# Point mutations in a minibinder against an archaeal RNA polymerase subunit domain protein

The target was the DNA-directed RNA polymerase M/15kDa subunit domain-containing protein from Methanococcales.

Target sequence: MDIIKIAANEMLKGSKMLGEHCKFCGFPLFQDRKGNKYCVRCRTLKKREEKNKRDKIEICREDKRDMAPPYSQNTYIKIIDKKIDYLFKRLEEECDVARIMEITEVIKALIKLKSKLE

Starting minibinder sequence: SQEEIVELMILIFSEATKILKEIIAENPNDPHTKKAKRLFRSNLLSFLKEGDLSPDYQKIFKRLLELVD

In silico complex, binder last:
Amino acid sequence: MDIIKIAANEMLKGSKMLGEHCKFCGFPLFQDRKGNKYCVRCRTLKKREEKNKRDKIEICREDKRDMAPPYSQNTYIKIIDKKIDYLFKRLEEECDVARIMEITEVIKALIKLKSKLE
Amino acid sequence: SQEEIVELMILIFSEATKILKEIIAENPNDPHTKKAKRLFRSNLLSFLKEGDLSPDYQKIFKRLLELVD
């Protein structure tokens, strides 16, 4: 539903839907006014993946150093704290009630998990 | 599959038609709205002329074109 609406809005902004489809996800390709072909579905996933990658990079810099050995409990607590901090920052920016509820439930689960590890 | 892709295209065109009709109803003389209608109509026509659409899908695309006009 959301991806269909996003694609429809691309057309109304001046993009052209092509008769070709994305080889990765099968979604119809779009062409902007400059002639660049792109997939709206992959671009949307890439934006979410890049956001997660930024958070993973911050955590992965620490995780890269610890990739070979198992994590200590202190390391897990630090990871959980970083995720909680990220989710609270996102909660400050979020205006959609459904998204706020989803984020709040994840925060609750992480706090509960943290308390079990302490 | 090709049928899944064409059905996705129909869903996207149908949603765009709905949004376009709402925008036209709100601002019928807005130049950006008129341009969006022209571009969307041209895109629909290109699929009718150049696409290998089954007769059932052609009817759907023709109906969408009528709703935009």
């Amino acid at each position: 539903m959301d991806i269909i609406k996003i694609a429809a809005n691309e057309m109304l902004k001046g993009s052209k839907m092509l008769g070709e489809h994305c080889k990765f996800c099968g979604f119809p390709l779009f062409q902007d006014r400059k002639g660049n072909k792109y997939c709206v579905r992959c671009r949307t996933l890439k934006k979410r993946e890049e956001k997660n990658k930024r958070d993973k990079i911050e955590i992965c810099r620490e995780d890269k150093r610890d990739m070979a050995p198992p994590y200590s409990q202190n390391t897990y607590i630090k990871i959980i704290d970083k995720k909680i901090d990220y989710l609270f920052k996102r909660l400050e920016e979020e205006c959609d009630v459904a998204r706020i509820m989803e984020i709040t439930e994840v925060i609750k689960a992480l706090i509960k998990l943290k308390s079990k590890l302490e | 599959s090709q049928e899944e892709i064409v059905e996705l295209m129909i869903l996207i065109f149908s949603e765009a038609t709905k949004i376009l009709k709402e925008i036209i109803a709100e601002n019928p003389n807005d130049p950006h709205t008129k341009k969006a209608k022209r571009l969307f109509r041209s895109n629909l026509l290109s699929f009718l002329k150049e696409g290998d659409l089954s007769p059932d899908y052609q009817k759907i695309f023709k109906r969408l074109l009528e709703l935009v006009d």

Every structure and effect reported here came from computational prediction, not from measurement.

## p.Leu39Gln

Leu39, in the binder's second helix, only grazed target Gly14. With p.Leu39Gln, engagement with the target was predicted to be preserved. Glutamine brushed the same glycine, suggesting that so marginal a contact did not need a hydrophobic side chain. The starting sequence remained the best design so far.

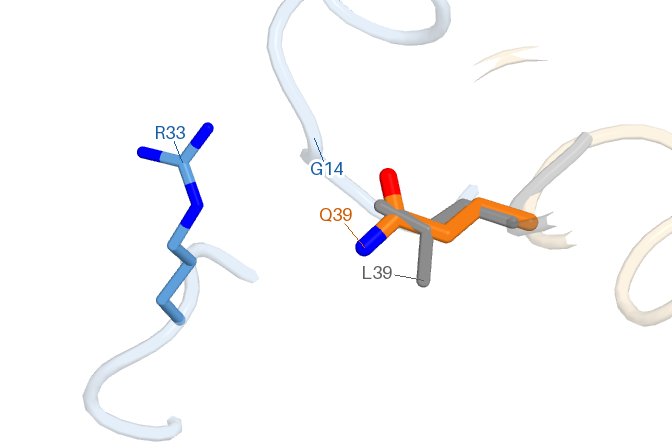
Binder p.Leu39Gln near target Gly14 and Arg33, with the old side chain gray, the new one orange and target residues blue. In every panel, a dashed line is a polar contact in that particular model; the discussion ignores those that don't recur across predictions.

## p.Lys18Asp

Lys18, in the binder's first helix, had no persistent contact with the target. The predicted effect of p.Lys18Asp was stronger binding. Aspartate formed salt bridges with target Lys112 and Lys116, so reversing the charge probably turned an electrostatic mismatch into an attraction. The pose also shifted: binder Glu7 reached target Lys83 and binder Ile10 met target Leu113, while binder Met9 and Ile12 gave up some packing. This variant became the best design so far.

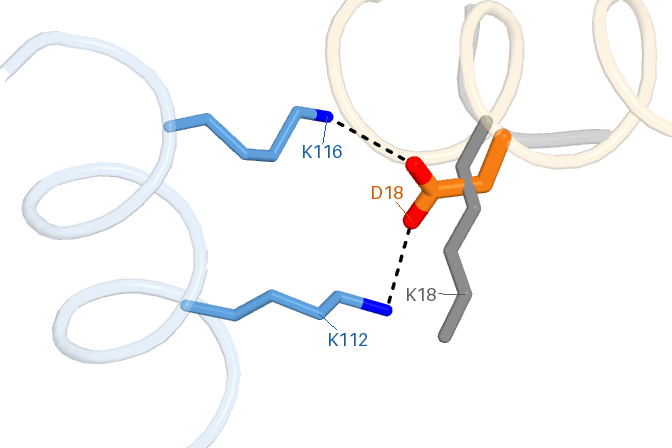
Binder p.Lys18Asp with target Lys112 and Lys116, the old binder superimposed on the new pose.

## p.Glu15Ile

Glu15, in the binder's first helix, lay against target Ile4, Lys5 and Ala8 and formed a salt bridge with target Lys112. The p.Glu15Ile variant was predicted to bind far less tightly than the best design so far. Isoleucine kept the packing and added target Ile79, but the salt bridge was gone and the pose moved, separating binder Glu7 and Ile10 from their partners. Near these lysines, an acid apparently mattered more than extra hydrophobic contact. Glu15 was retained.

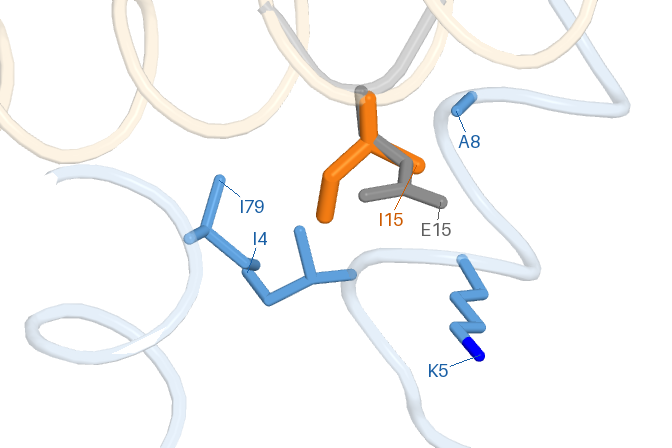
Binder p.Glu15Ile with target Ile4, Lys5, Ala8 and Ile79, the old binder superimposed on the new pose.

## p.Lys59Arg

Lys59, in the binder's third helix, rested on target Tyr76. In this binder, p.Lys59Arg did not appreciably alter predicted binding. Arginine rested on the same tyrosine, presumably because either long, basic side chain could lie along the ring. The mutation was not carried forward.

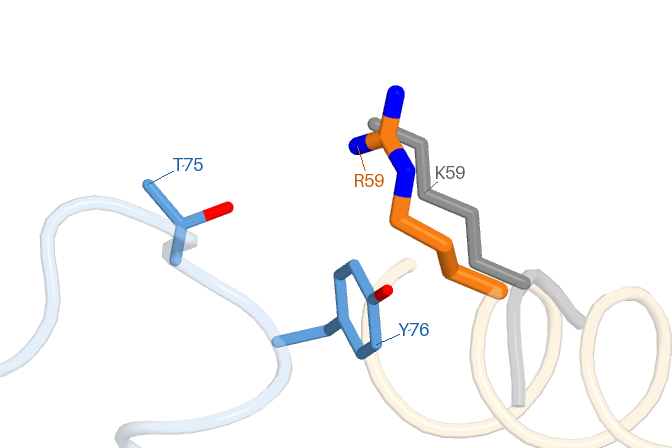
Binder p.Lys59Arg beside target Thr75 and Tyr76.

## p.Asn43Asp

Asn43, in the binder's second helix, touched Lys16 and Met17 in a target loop and hydrogen-bonded to the Met17 backbone. Put simply, p.Asn43Asp was expected to make the binder stick much less tightly. The variant could not be placed reliably on the target, so its contacts were unknown. Aspartate matches asparagine in size but carries a charge and cannot donate a hydrogen bond, which may have left the loop backbone without a suitable partner. Asn43 was kept.

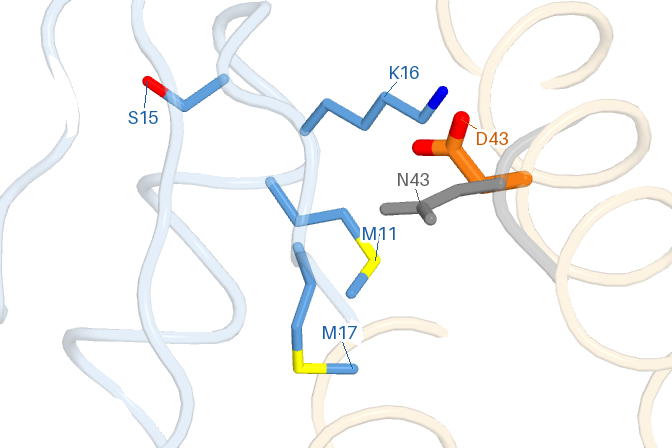
Binder p.Asn43Asp with target Met11, Ser15, Lys16 and Met17, the variant superimposed on the earlier design's pose.

## p.Ser14Arg

Ser14, in the binder's first helix, was hydrogen-bonded to target Lys116, partly through backbone atoms. The p.Ser14Arg mutation was predicted to be unfavorable for binding. Arginine found no lasting partner, and the contacts of binder Glu7 and Ile10 with target Lys83 and Leu113 disappeared, although binder Met9 and Ile12 regained some packing. A long, positive side chain was probably a poor neighbor for the lysine. Serine stayed.

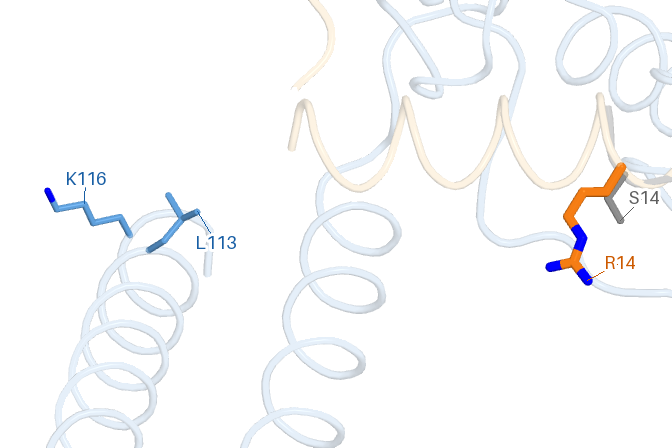
Binder p.Ser14Arg near target Leu113 and Lys116.

## p.Phe13Ile

Phe13, in the binder's first helix, sat against target Met11 and Met17. If the binder took on p.Phe13Ile, its engagement with the target was expected to be severely impaired. No dependable model of the complex emerged. Methionines pack well against a broad, nonpolar ring, and the smaller, branched isoleucine may have been unable to supply that surface. The mutation was discarded.

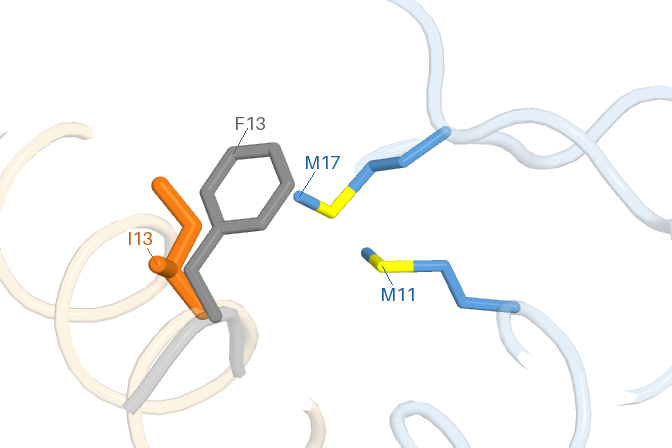
Binder p.Phe13Ile with target Met11 and Met17, the variant superimposed on the earlier design's pose.

## p.Asn43Tyr

This trial returned to binder Asn43, which contacted target Lys16 and Met17 and bonded to the latter's backbone. The predicted effect of p.Asn43Tyr was much weaker binding. As with aspartate, the variant's position on the target was uncertain. Tyrosine can donate a hydrogen bond, but from the end of a bulky ring, so the two substitutions together suggested a need for a compact, neutral amide. Asn43 again remained.

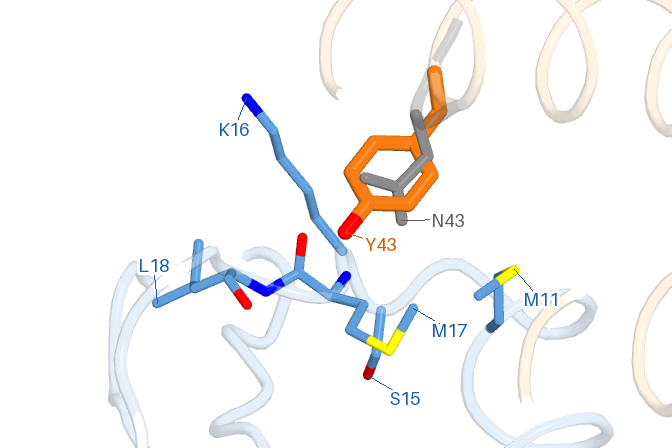
Binder p.Asn43Tyr with target Met11, Ser15, Lys16, Met17 and Leu18, the variant superimposed on the earlier design's pose.

## p.Ile60Leu

Ile60, in the binder's third helix, nestled against target Tyr76, Ile80 and Leu117. The p.Ile60Leu complex was computed to be far weaker than that of the best design so far. No trustworthy pose was obtained, so contacts could not explain so large an effect from an exchange of isomers. The position of the side-chain branch may have mattered to the fit. Isoleucine was retained.

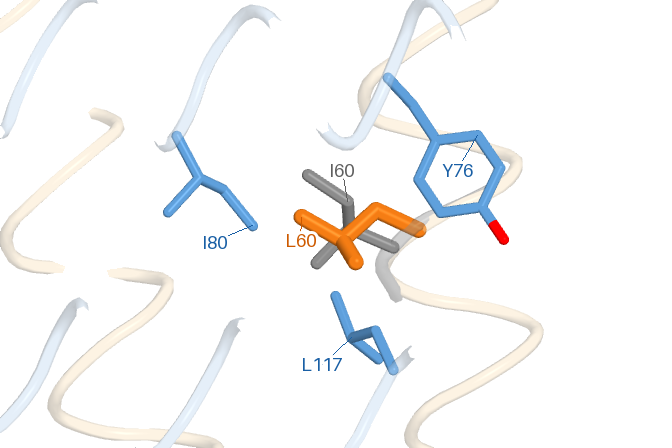
Binder p.Ile60Leu with target Tyr76, Ile80 and Leu117, the variant superimposed on the earlier design's pose.

## p.Leu20Trp

Leu20, in the binder's first helix, contacted target Leu12. In this binder, p.Leu20Trp reduced predicted binding. Tryptophan still touched Leu12, which lost binder Ala16 but gained binder Ile23, and binder Ile12 and Phe40 picked up target Phe30 and Met11, respectively. These contacts did not readily explain the decline, though the large ring may have disturbed the local fit. The mutation was not adopted.

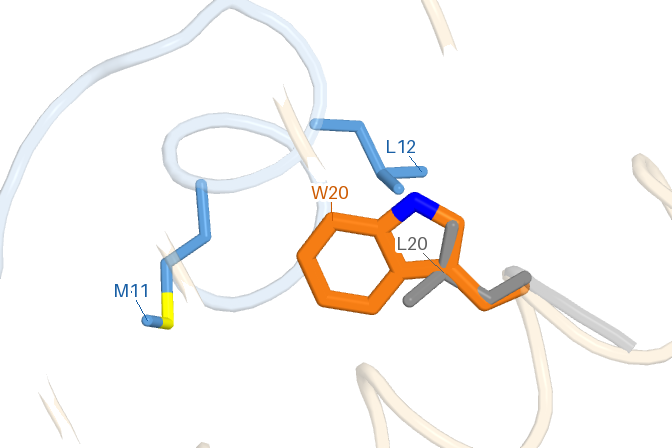
Binder p.Leu20Trp beside target Met11 and Leu12.

## p.Asp56Lys

Asp56, in the binder's third helix, lay against target Thr75, Tyr76 and Ile79. In short, p.Asp56Lys was predicted to make the binder hold the target far less tightly. Lysine made no stable contact, and the pose shifted, pulling binder Glu7 and Ile10 away from target Lys83 and Leu113. The short acid probably suited this spot on a lysine-rich target better than a long, positive side chain did. Asp56 was kept.

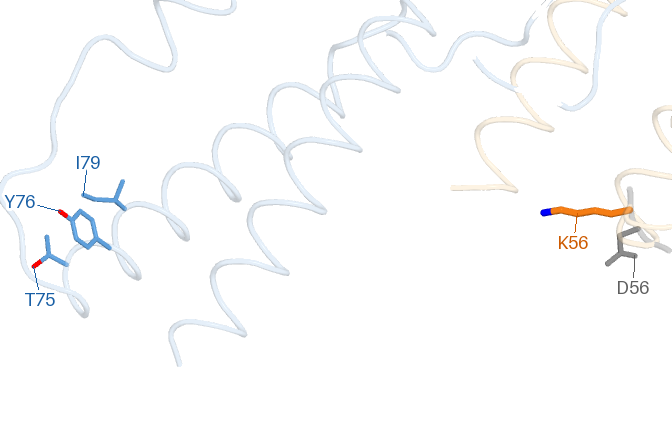
Binder p.Asp56Lys near target Thr75, Tyr76 and Ile79.

## p.Glu7Trp

Glu7, in the binder's first helix, leaned on target Lys83 and formed a salt bridge with it. The p.Glu7Trp mutation was computed to be favorable for binding. Tryptophan gave up the salt bridge but still touched Lys83 and spread across target Ile79, Ile80 and Leu110, while binder Ile60 also gained Ile79. Covering this hydrophobic patch seemingly outweighed the lost charge pair. The variant, carrying both Asp18 and Trp7, became the best design so far.

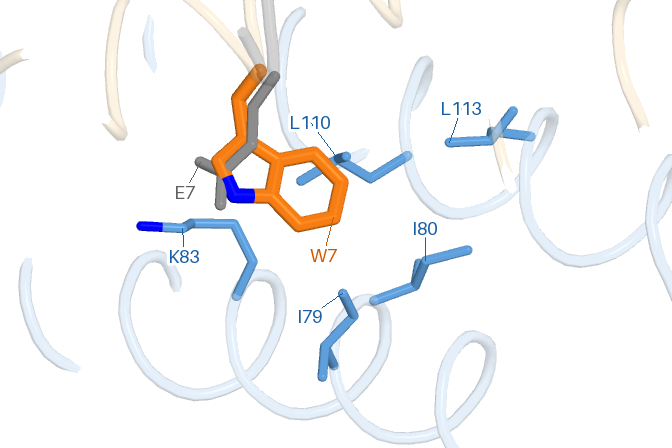
Binder p.Glu7Trp with target Ile79, Ile80, Lys83, Leu110 and Leu113.

## p.Phe13His

Binder Phe13 still lay against target Met11 and Met17. With p.Phe13His, engagement with the target was predicted to be greatly impaired. Histidine reached both methionines, but binder Leu8, Ile10 and Leu11 lost target Phe27, Leu113 and Ile4, respectively. Since neither a polar ring nor the nonpolar isoleucine could stand in, the site probably needed phenylalanine's size and hydrophobicity together. Phe13 stayed.

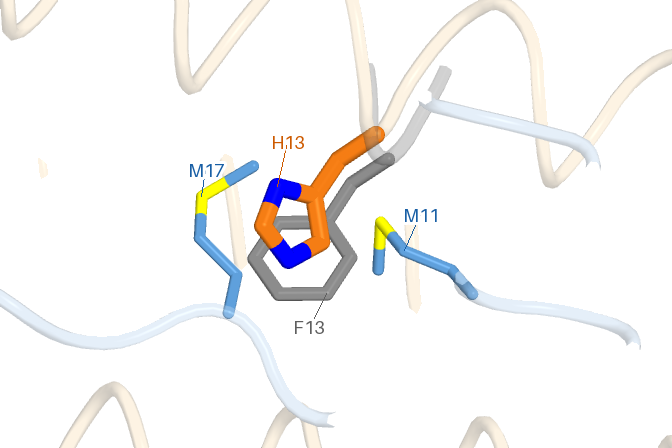
Binder p.Phe13His beside target Met11 and Met17.

## p.Trp7Arg

Binder Trp7 covered target Ile79, Ile80, Lys83 and Leu110. The expected effect of p.Trp7Arg was far weaker binding. Arginine held no consistent contact, the pose changed, and binder Ile10 and Leu11 parted from the target helix bearing Ala109, Leu110 and Leu113. Arginine presumably offered neither tryptophan's nonpolar surface nor glutamate's attraction to Lys83, and may have been repelled by that lysine. The mutation was discarded.

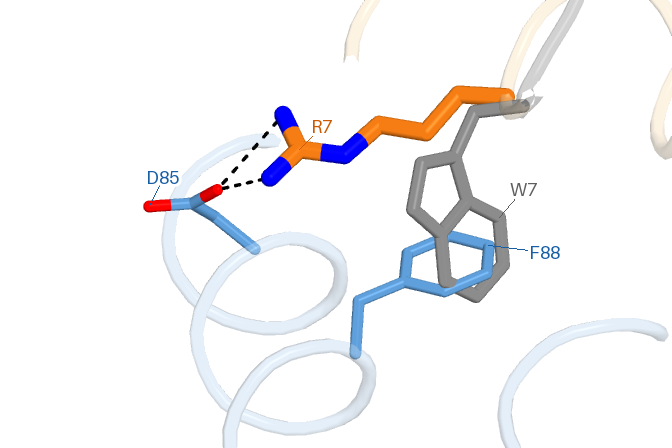
Binder p.Trp7Arg with target Asp85 and Phe88, the old binder superimposed on the new pose.

## p.Ile5Val

Ile5, early in the binder's first helix, touched target loop residues Glu20, His21 and Pro28. The p.Ile5Val variant was predicted to bind about as tightly as the best design so far. The shorter valine reached only His21, which implied that the other contacts contributed little. The mutation was not carried forward.

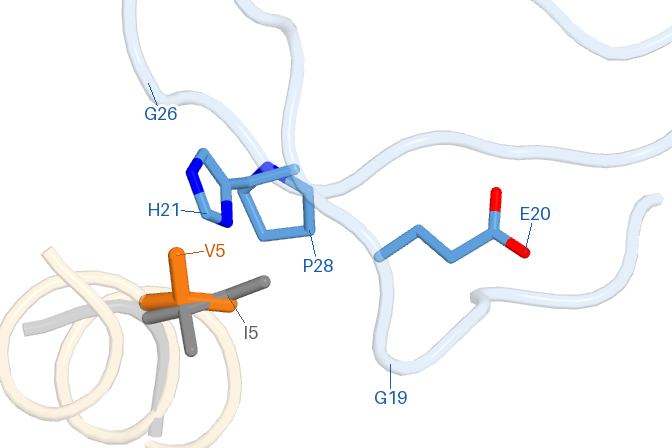
Binder p.Ile5Val near target Gly19, Glu20, His21, Gly26 and Pro28.

## p.Trp7Val

This trial again replaced binder Trp7, which spanned target Ile79, Ile80, Lys83 and Leu110. Here, p.Trp7Val reduced predicted binding. Valine touched only Lys83. Binder Leu11 gained target Leu113, but binder Asp56 lost its hydrogen bond to target Thr75 and binder Ile60 lost target Ile79. Valine was probably too short to cover the patch, although its lack of a positive charge may explain why it cost less than arginine. Trp7 was retained.

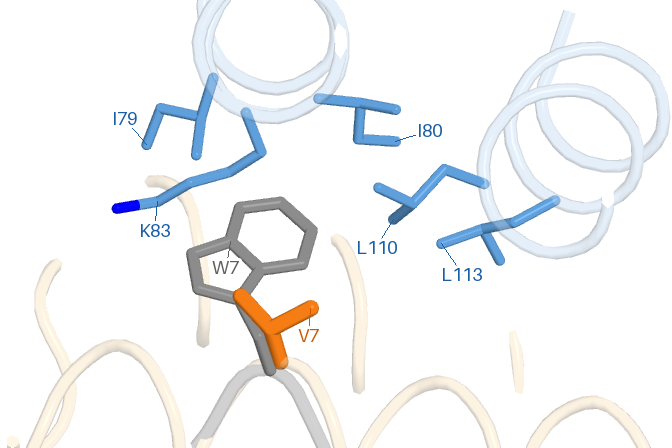
Binder p.Trp7Val with target Ile79, Ile80, Lys83, Leu110 and Leu113.

## p.Thr17Phe

Thr17, in the binder's first helix, was hydrogen-bonded to target Lys116. Put simply, p.Thr17Phe was expected to make the binder stick less tightly. Phenylalanine lay against the lysine without that bond, and packing rearranged nearby, with binder Ile10, Ile19 and Leu20 losing contacts while Met9, Ala16 and Phe40 gained others. Lys116 seemed better served by a small polar partner than by a ring. Threonine was kept.

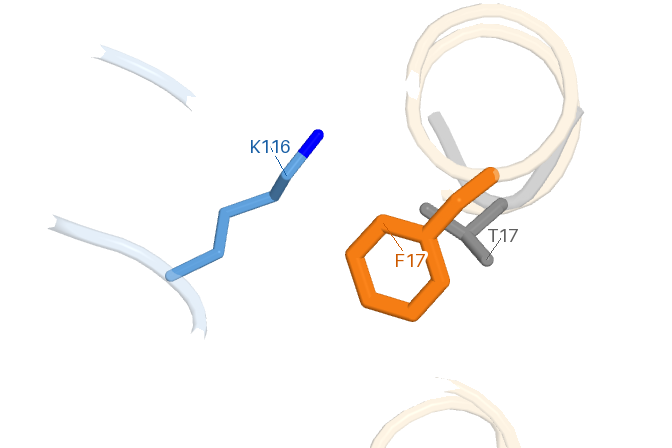
Binder p.Thr17Phe beside target Lys116.

## The design carrying p.Lys18Asp and p.Glu7Trp

The best design overall combined these two mutations. It had a confidently modelled interface and was predicted to bind far better than the starting design.

Final sequence: SQEEIVWLMILIFSEATDILKEIIAENPNDPHTKKAKRLFRSNLLSFLKEGDLSPDYQKIFKRLLELVD

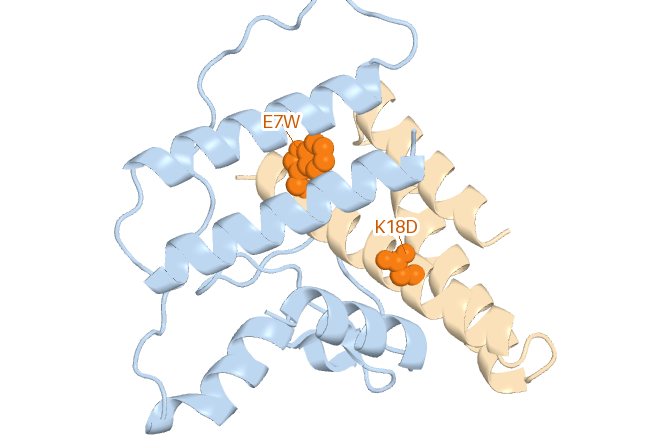
The whole final complex, with the target pale blue, the binder pale orange and the side chains that differ from the start as orange spheres.

## What the predictions favored against this target

The predictions favored acidic and small polar side chains facing the target's lysines. Binder Asp18 paired with target Lys112 and Lys116, binder Ser14 and Thr17 hydrogen-bonded to Lys116, and binder Glu15 was preferred to isoleucine beside target Lys5.

They also favored well-fitted hydrophobic residues on the target's nonpolar surfaces: a large aromatic at binder position 7 over target Ile79, Ile80 and Leu110, phenylalanine at 13 against target Met11 and Met17, isoleucine at 60 by target Tyr76 and Ile80, and leucine at 20 on target Leu12. Short polar residues completed the interface, with binder Asn43 bonded to the target Met17 backbone and binder Asp56 to target Thr75. Binder Ile12 also packed extensively, but was never varied.

Binder positions 5, 39 and 59 tolerated the single substitution tried at each. The changes to avoid, according to the predictions, were positive charge at binder positions 7, 14, 18 and 56, bulky rings at 17, 20 and 43, smaller side chains in place of Trp7 or Phe13, and even the seemingly conservative p.Asn43Asp and p.Ile60Leu.